The target is a DUF433 domain-containing protein from Methylobacterium, possibly just one domain of it: MPLARHALTVPEAAFVTRSSVRGVNCEIDAGIVAGRGQTAREIGSADLLYLAAVRDLRVDLAPALRQRLRDAIAAAHEAHGNTARIGHLSVALDVVEAELADRLRILDQLRDEAIERNAEVLGGEPVLRGTRIPARHVADMVRQGTSPETLAEEFDLTPDQVSAAILFDRVSPRQGRPPRKARRVVPAP

The starting design is a 64-residue minibinder: DVEEDQEEIARLYNELKDVLGSKGEKKMNQFYSIMEAIYEVFDPEEANKIIISFIKLRLKKYSR

In silico complex, binder last:
Amino acid sequence: MPLARHALTVPEAAFVTRSSVRGVNCEIDAGIVAGRGQTAREIGSADLLYLAAVRDLRVDLAPALRQRLRDAIAAAHEAHGNTARIGHLSVALDVVEAELADRLRILDQLRDEAIERNAEVLGGEPVLRGTRIPARHVADMVRQGTSPETLAEEFDLTPDQVSAAILFDRVSPRQGRPPRKARRVVPAP
Amino acid sequence: DVEEDQEEIARLYNELKDVLGSKGEKKMNQFYSIMEAIYEVFDPEEANKIIISFIKLRLKKYSR
């Protein structure tokens, strides 16, 4: 049974694993994470476990070790094991799954309950459910300095709706938007 | 300043946690994840102001 209900995009995976989009893309470009797919990047449960497991360590780990970790995690996950091992190293997959749980729930609720697409509404533009207000427009106003208090008042939105707009914009950004700034980059000499 | 705002966030966060009580633990965990995501998107000074606004809105919504 997959950890995530659906394969995730790069921004969704970055959100769920508390990684950056750039970090996820680097792992794809290195061939370690899913993703030499022809037209779309789809990130599955084993990749999510790997990305979460190495999140704070990735830049300190050689690519060959990261590949071995990813393979061990995938094998253990497929076997429904709680531990992935390479040599004397092990990853507690049940702990990693617990770390992902809240963000996976938020993502599912965002997609299932907060955001609505209807071809007859604004050409299918994602709107906050129960409104005709594009989620990305609300997110843009926050980025431009409009407070959530003002947005709630001006558009008759709840705090949960404003939060959903911000999160949706993060996990499904408009095309052409610059990548989010990397949290930390530690160059290898 | 960033440190003063962060102390206000801690106070308001605990107040919200108290208002929601034990039944609100799931909502508080989800809100904590939202706070983390806001810090990942916005500079700390801006993120703090946004989070303070969210907590105040939630306090208004969920007060008894």
């Amino acid at each position: 049974m997959p950890l995530a209900r659906h394969a995730l995009t790069v921004p969704e995976a970055a959100f769920v694993t508390r990684s950056s989009v750039r970090g996820v893309n680097c792992e794809i470009d290195a061939g370690i994470v899913a993703g030499r797919g022809q037209t779309a990047r789809e990130i599955g449960s084993a990749d999510l476990l790997y990305l979460a497991a190495v999140r704070d360590l990735r830049v300190d780990l050689a690519p060959a070790l990261r590949q071995r970790l990813r393979d061990a995690i995938a094998a253990a996950h497929e076997a429904h094991g709680n531990t992935a091992r390479i040599g004397h190293l092990s990853v507690a997959l049940d702990v990693v799954e617990a770390e992902l749980a809240d963000r996976l729930r938020i993502l599912d609720q965002l997609r299932d309950e907060a955001i609505e697409r209807n071809a007859e509404v604004l050409g299918g533009e994602p709107v906050l459910r129960g409104t005709r207000i594009p989620a990305r427009h609300v997110a843009d106003m926050v980025r431009q300095g409009t407070s959530p208090e003002t947005l709630a008042e001006e558009f008759d939105l709840t705090p949960d709706q404003v939060s959903a707009a911000i999160l949706f914009d993060r996990v499904s950004p408009r095309q052409g938007r610059p990548p989010r700034k990397a949290r930390r980059v530690v160059p290898a000499p | 300043d960033v440190e003063e705002d962060q102390e206000e966030i801690a106070r308001l966060y605990n107040e919200l946690k108290d208002v929601l009580g034990s039944k609100g633990e799931k909502k508080m965990n989800q809100f904590y994840s939202i706070m983390e995501a806001i810090y990942e998107v916005f500079d700390p000074e801006e993120a703090n102001k946004i989070i303070i606004s969210f907590i105040k809105l939630r306090l208004k919504k969920y007060s008894r």

The site is mostly helical. On one side, binder helix 2 sets E36 and E40 against the target's R18, R103 and R170. On the other, binder helix 3 and the preceding loop cover a patch that includes the target's V142, P148, P159, V162 and I166. All structures and effects on binding here are computed predictions, presumably reasonable but not measured. Each round modifies the working design, meaning the best one so far.

Round 1 changes Q to A at position 30 and E to S at position 36, and predicted binding is greatly diminished. In helix 2, Q30 rests on the target's I106 and hydrogen-bonds to Q109, while E36 forms salt bridges with the target's R18 and R103. The variant has no reliable placement on the target. Losing an acid beside two arginines is a plausible cause, but the two substitutions cannot be separated.

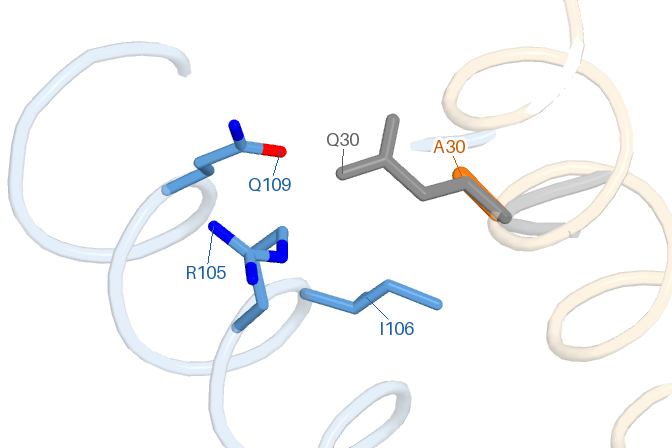
Q to A at position 30, overlaid on the earlier pose, with the old side chain gray, the new one orange and target R105, I106 and Q109 blue. These views use one predicted model apiece and draw its polar contacts as dashes; the text goes by what most predictions agree on, which may be fewer bonds.

Round 2, N to H at position 29 with E to W at position 40, is a large predicted regression. Binder N29 only grazes the target's D102, whereas E40, further along helix 2, pairs with the target's R103 and R170. No convincing complex emerges. Replacing that acid with a bulky, neutral ring is the likelier culprit, though it is not tested alone.

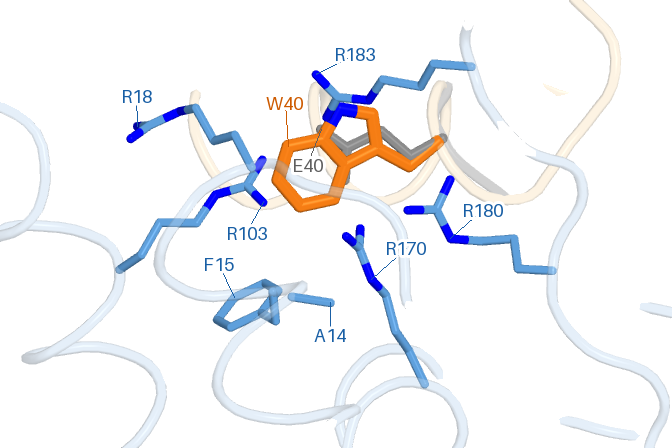
E to W at position 40, overlaid on the earlier pose near target R18, R103 and R170.

In round 3, F to D at position 42 strongly disfavors modelled binding. From the binder's loop, F42 lies against the target's V142 and R143, and with aspartate the binding mode becomes uncertain. Although an arginine is close by, a negative charge apparently cannot replace the ring's broad nonpolar surface.

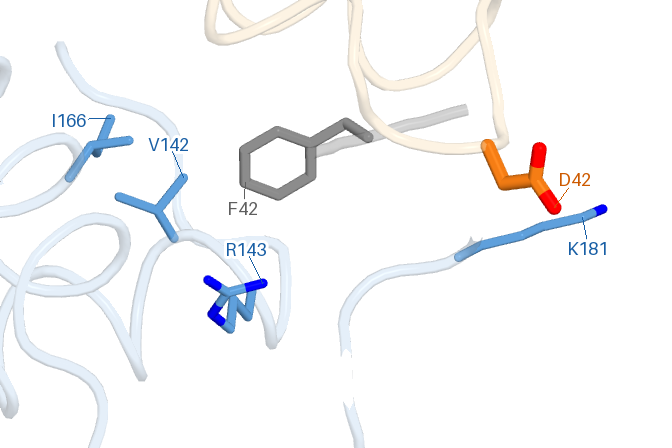
F to D at position 42, overlaid on the earlier pose near target V142, R143 and I166.

Round 4 combines E to D at position 40 with F to H at position 42, and expected affinity is far lower. Aspartate keeps the charge but has less reach toward the target's R103 and R170, while histidine offers the target's V142 a smaller, more polar ring. The variant cannot be placed with confidence, and either change could be responsible.

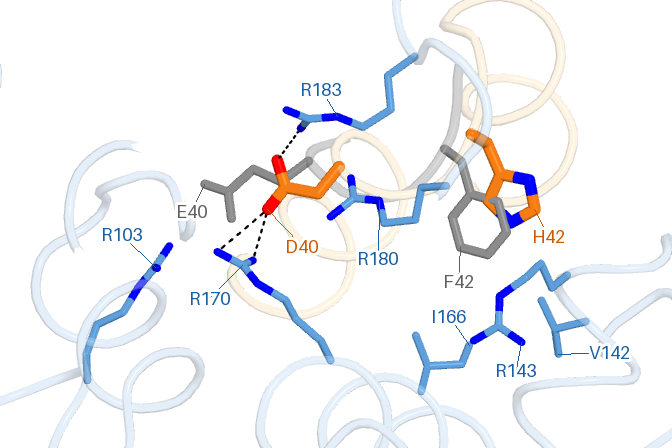
E to D at position 40 and F to H at position 42, with target R103, V142, R143 and R170.

After round 5, K to T at position 26 and S to G at position 53, the modelled interface is less stable. Neither residue at binder position 26 holds a steady target contact. In helix 3, S53 sits against the target's P148 and E149 and hydrogen-bonds to the E149 backbone, whereas glycine hardly reaches either. Those losses, along with glycine's tendency to loosen helices, may explain the decline.

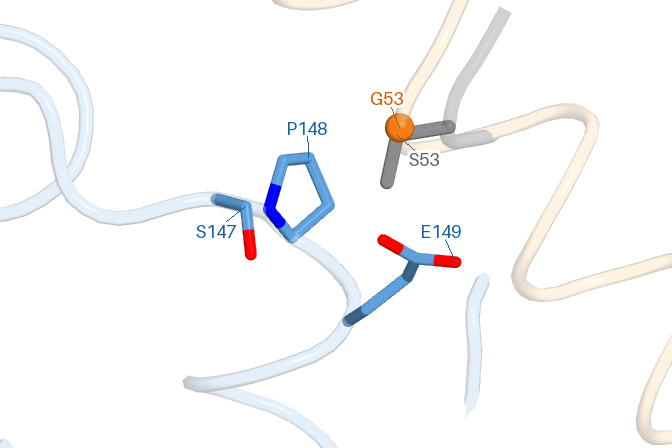
S to G at position 53, with target S147, P148 and E149.

Round 6 changes I to M at position 50, and predicted binding drops sharply. I50, in binder helix 3, nestles against the target's V142 and P148, but the methionine variant finds no dependable fit. Both side chains are hydrophobic, so shape probably matters here, with compact, branched isoleucine fitting better than a longer, flexible chain.

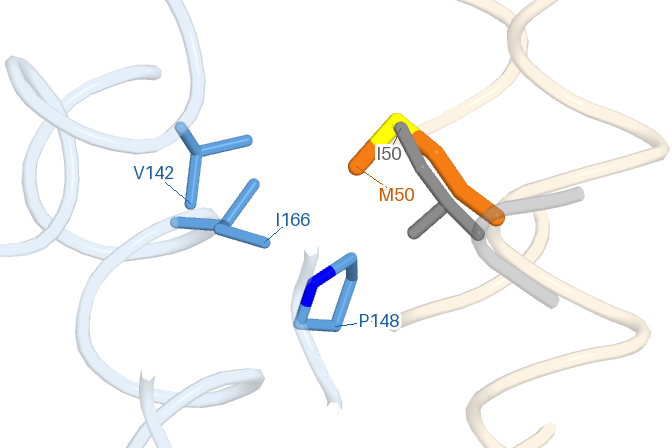
I to M at position 50, with target V142, P148 and I166.

Round 7, Q to I at position 30 with F to K at position 42, is computed to be a major step back. Isoleucine cannot make glutamine's hydrogen bond to the target's Q109, and lysine brings a positive charge toward the target's R143 where a ring used to lie. The new contacts are unresolved, but round 3 suggests that losing F42 could be enough.

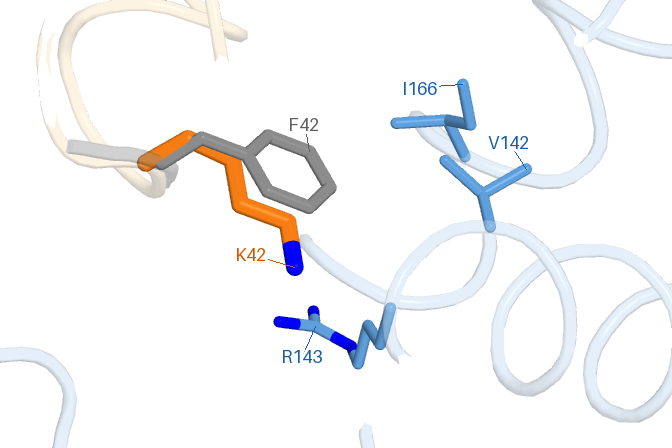
F to K at position 42, overlaid on the earlier pose near target V142, R143 and I166.

In round 8, F to K at position 42 together with F to R at position 54 weighs heavily against predicted binding. Binder F54, in helix 3, fills the space among the target's P148, V162, S163 and I166. With both rings replaced, no credible bound arrangement remains. Burying charges on this largely nonpolar surface is presumably costly, though each substitution's share is unknown.

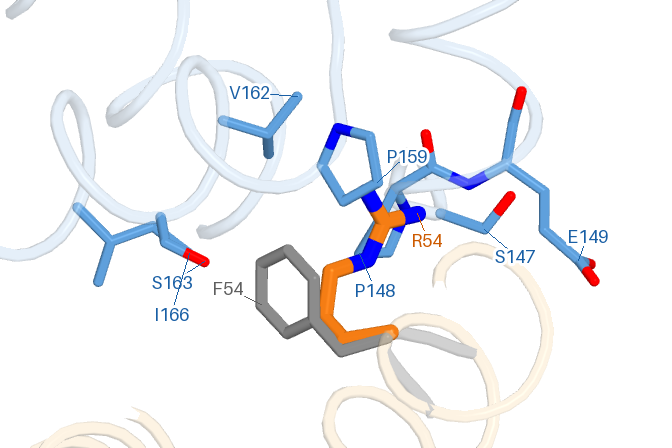
F to R at position 54, overlaid on the earlier pose near target P148, V162, S163 and I166.

Round 9 makes L to K at position 57, and expected affinity is much lower. One helical turn beyond binder F54, L57 touches the target's P148, E149, A152 and P159. Lysine leaves the docking uncertain, suggesting that a possible pairing with E149 does not repay the lost hydrophobic packing. The starting sequence is still the working design.

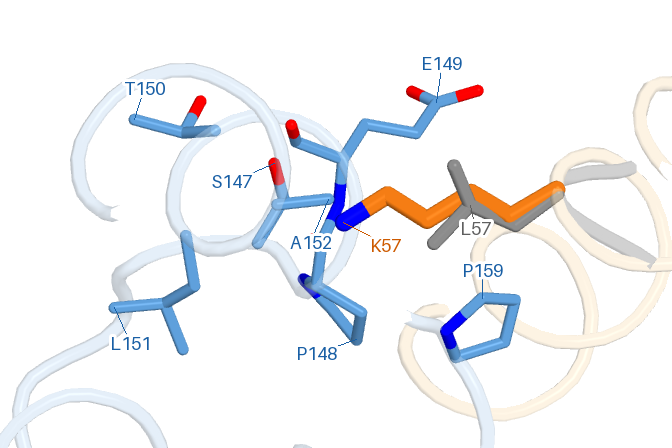
L to K at position 57, overlaid on the earlier pose near target P148, E149, A152 and P159.

After round 10, S to I at position 33, the modelled interface is far more stable. Serine at this helix 2 position only skims the target's R18, D102, R103 and I106, while isoleucine settles against the last three. It probably fills an underused space with nonpolar surface. Elsewhere, binder S53 gains a hydrogen bond to the target's E149, and binder K61 loses its salt bridge to the target's D160. The working design takes up I33.

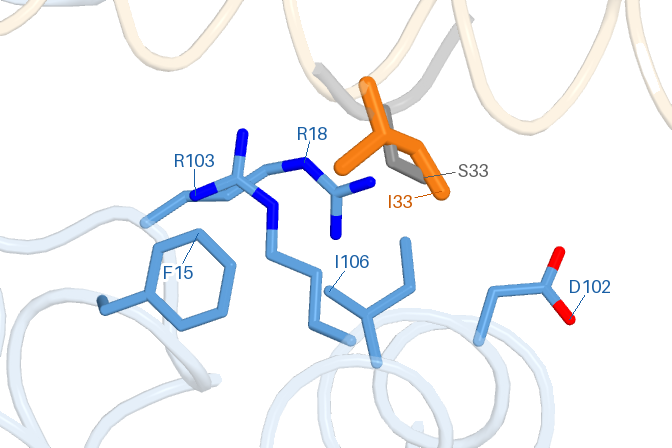
S to I at position 33, with target F15, R18, D102, R103 and I106.

Round 11 changes E to K at position 40, and predicted binding is greatly weakened. Glutamate's salt bridges to the target's R103 and R170 are impossible for lysine, and the complex loses its well-defined geometry. The reversed charge is probably repelled by those arginines.

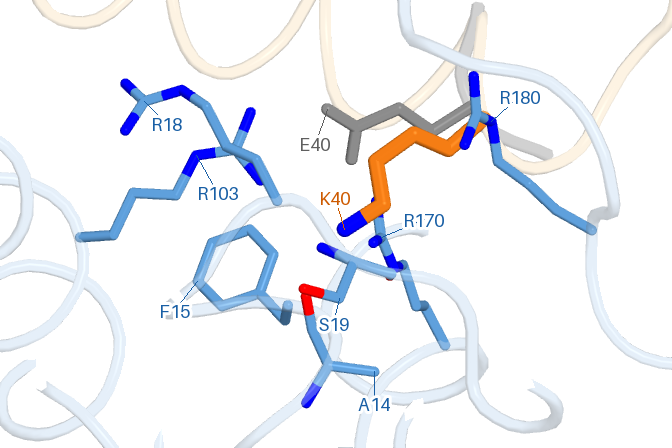
E to K at position 40, overlaid on the earlier pose near target R18, R103 and R170.

Round 12, F to E at position 54, is a severe predicted regression. The ring that contacts the target's P148, V162, S163 and I166 gives way to a carboxylate, and no trustworthy placement results. Unlike round 8, this isolates position 54, and it points to a need for hydrophobic bulk there.

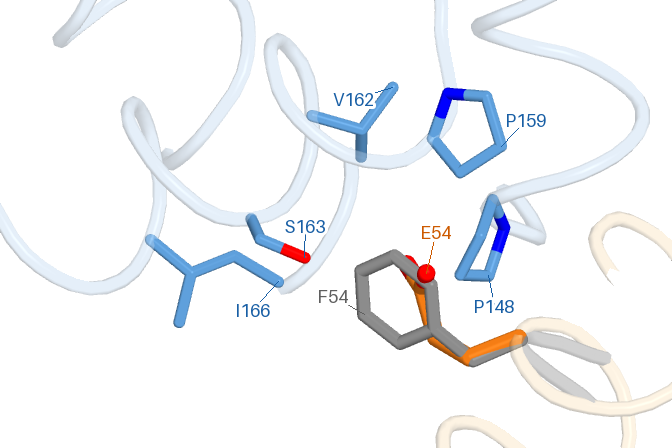
F to E at position 54, overlaid on the earlier pose near target P148, V162, S163 and I166.

In round 13, R to Y at position 58 has a roughly neutral influence on modelled binding. In helix 3, R58 leans on the target's P159, forms a salt bridge with D160 and hydrogen-bonds to S163. Tyrosine keeps the P159 contact and hydrogen-bonds to D160, which also picks up a salt bridge from binder K27. The exchanges seem to balance, and the working design keeps R58.

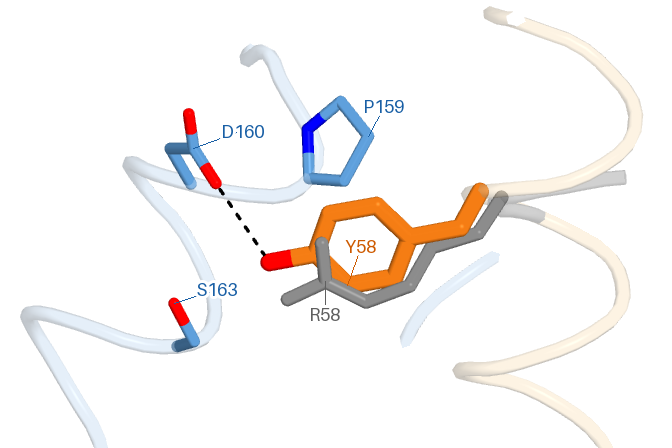
R to Y at position 58, with target P159, D160 and S163.

Round 14 pairs Q to D at position 30 with V to D at position 41, and expected affinity is higher. Binder Q30 by now only brushes the target's Q109, whereas D30 forms a salt bridge with R105 and rests on I106. Also in helix 2, V41 lies against the target's R170; D41 keeps that contact and adds salt bridges to R143, R170 and R180. Binder N29 gains a hydrogen bond to the target's D102. Better charge matching is the likely reason, though neither acid can be credited alone. Both join the working design.

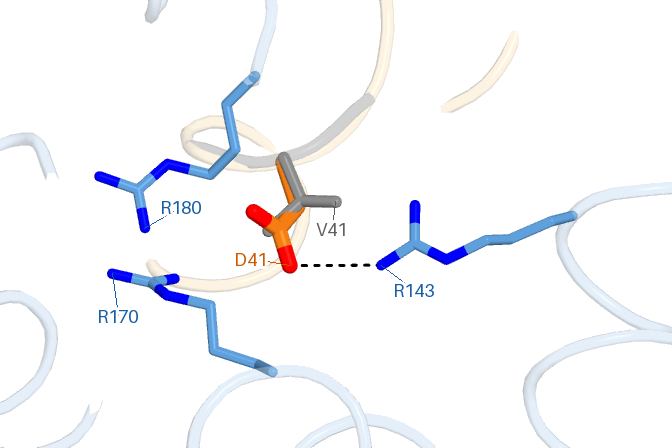
V to D at position 41, with target R143, R170 and R180.

After round 15, E to D at position 40 and K to Y at position 61, the modelled interface is about as stable as before. The shorter acid holds the target's R170 but lets go of R103. In helix 3, Y61 touches the target's T158 as well as P159, which lysine already reaches. Binder I33 trades the target's D102 for F15, binder A37 settles against R170, and binder L57 loses contact with E149. This tolerance of D40 casts suspicion on H42 in round 4, although the backgrounds differ. Neither substitution is kept.

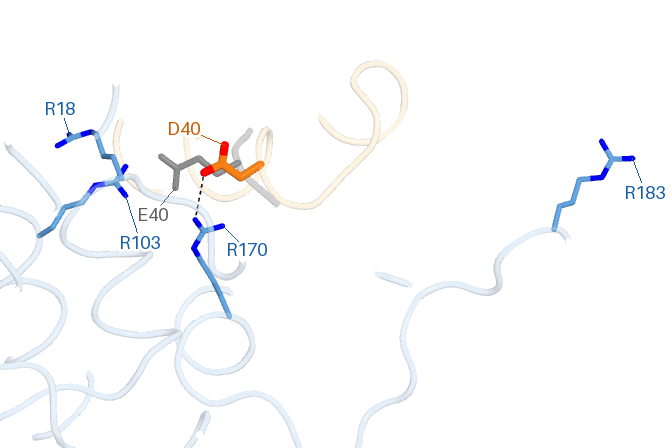
E to D at position 40, with target R18, R103, R170 and R183.

Round 16 changes E to Y at position 40 and D to T at position 43, and predicted binding is diminished. Tyrosine lies against the target's R170 and R183 but gives up the salt bridges to R103 and R170. In the binder's loop, D43 has no lasting target contact, and T43 merely grazes the target's K181. Binder I33 gains contact with the target's F15, while binder A37 loses its backbone hydrogen bond to R170. The added packing probably fails to cover the lost polar interactions, and the working design is unchanged.

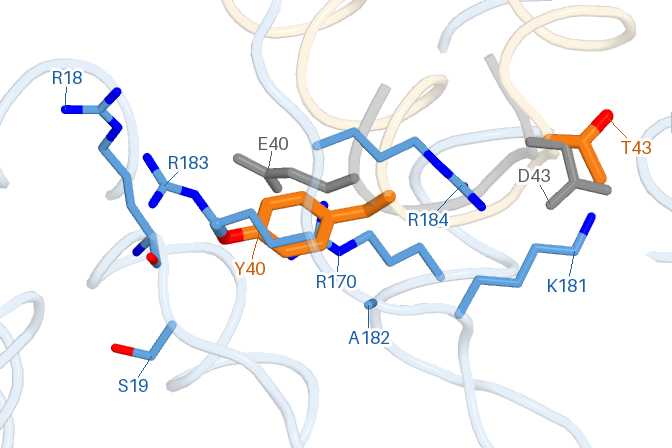
E to Y at position 40 and D to T at position 43, with target R170, K181 and R183.

The best design overall comes from round 14 and is predicted to bind far better than the start. It carries Q to D at position 30, S to I at position 33 and V to D at position 41: DVEEDQEEIARLYNELKDVLGSKGEKKMNDFYIIMEAIYEDFDPEEANKIIISFIKLRLKKYSR

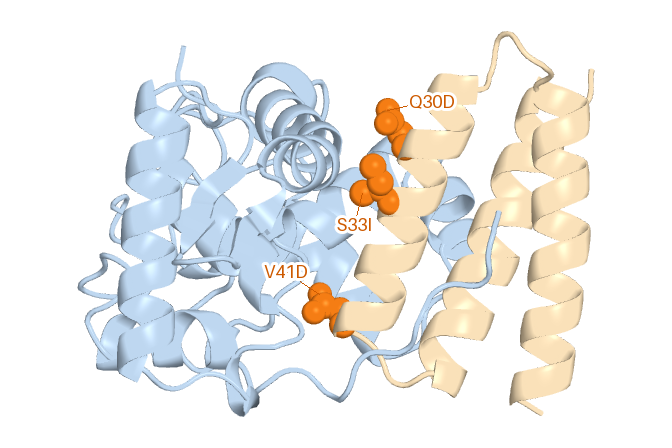
The final complex, with the target pale blue, the binder pale orange and the substituted side chains as orange spheres.

The predictions favor a binder that brings acids to the target's arginines and well-fitted nonpolar side chains to the neighboring patch. On binder helix 2, that means E36, an acid at position 40 and the aspartates at 30 and 41, with hydrophobic isoleucine at 33 against the target's D102, R103 and I106. Support for E36, D30 and D41 comes only from paired substitutions. In the binder's loop and helix 3, the predictions favor phenylalanine at 42 and 54, branched aliphatic residues at 50 and 57, and probably a hydrogen-bonding serine at 53, while positions 58 and 61 appear to accept tyrosine. They argue against a positive charge or a neutral ring at 40, charged replacements at 42, 54 or 57, and assuming that any hydrophobic side chain will do at 50.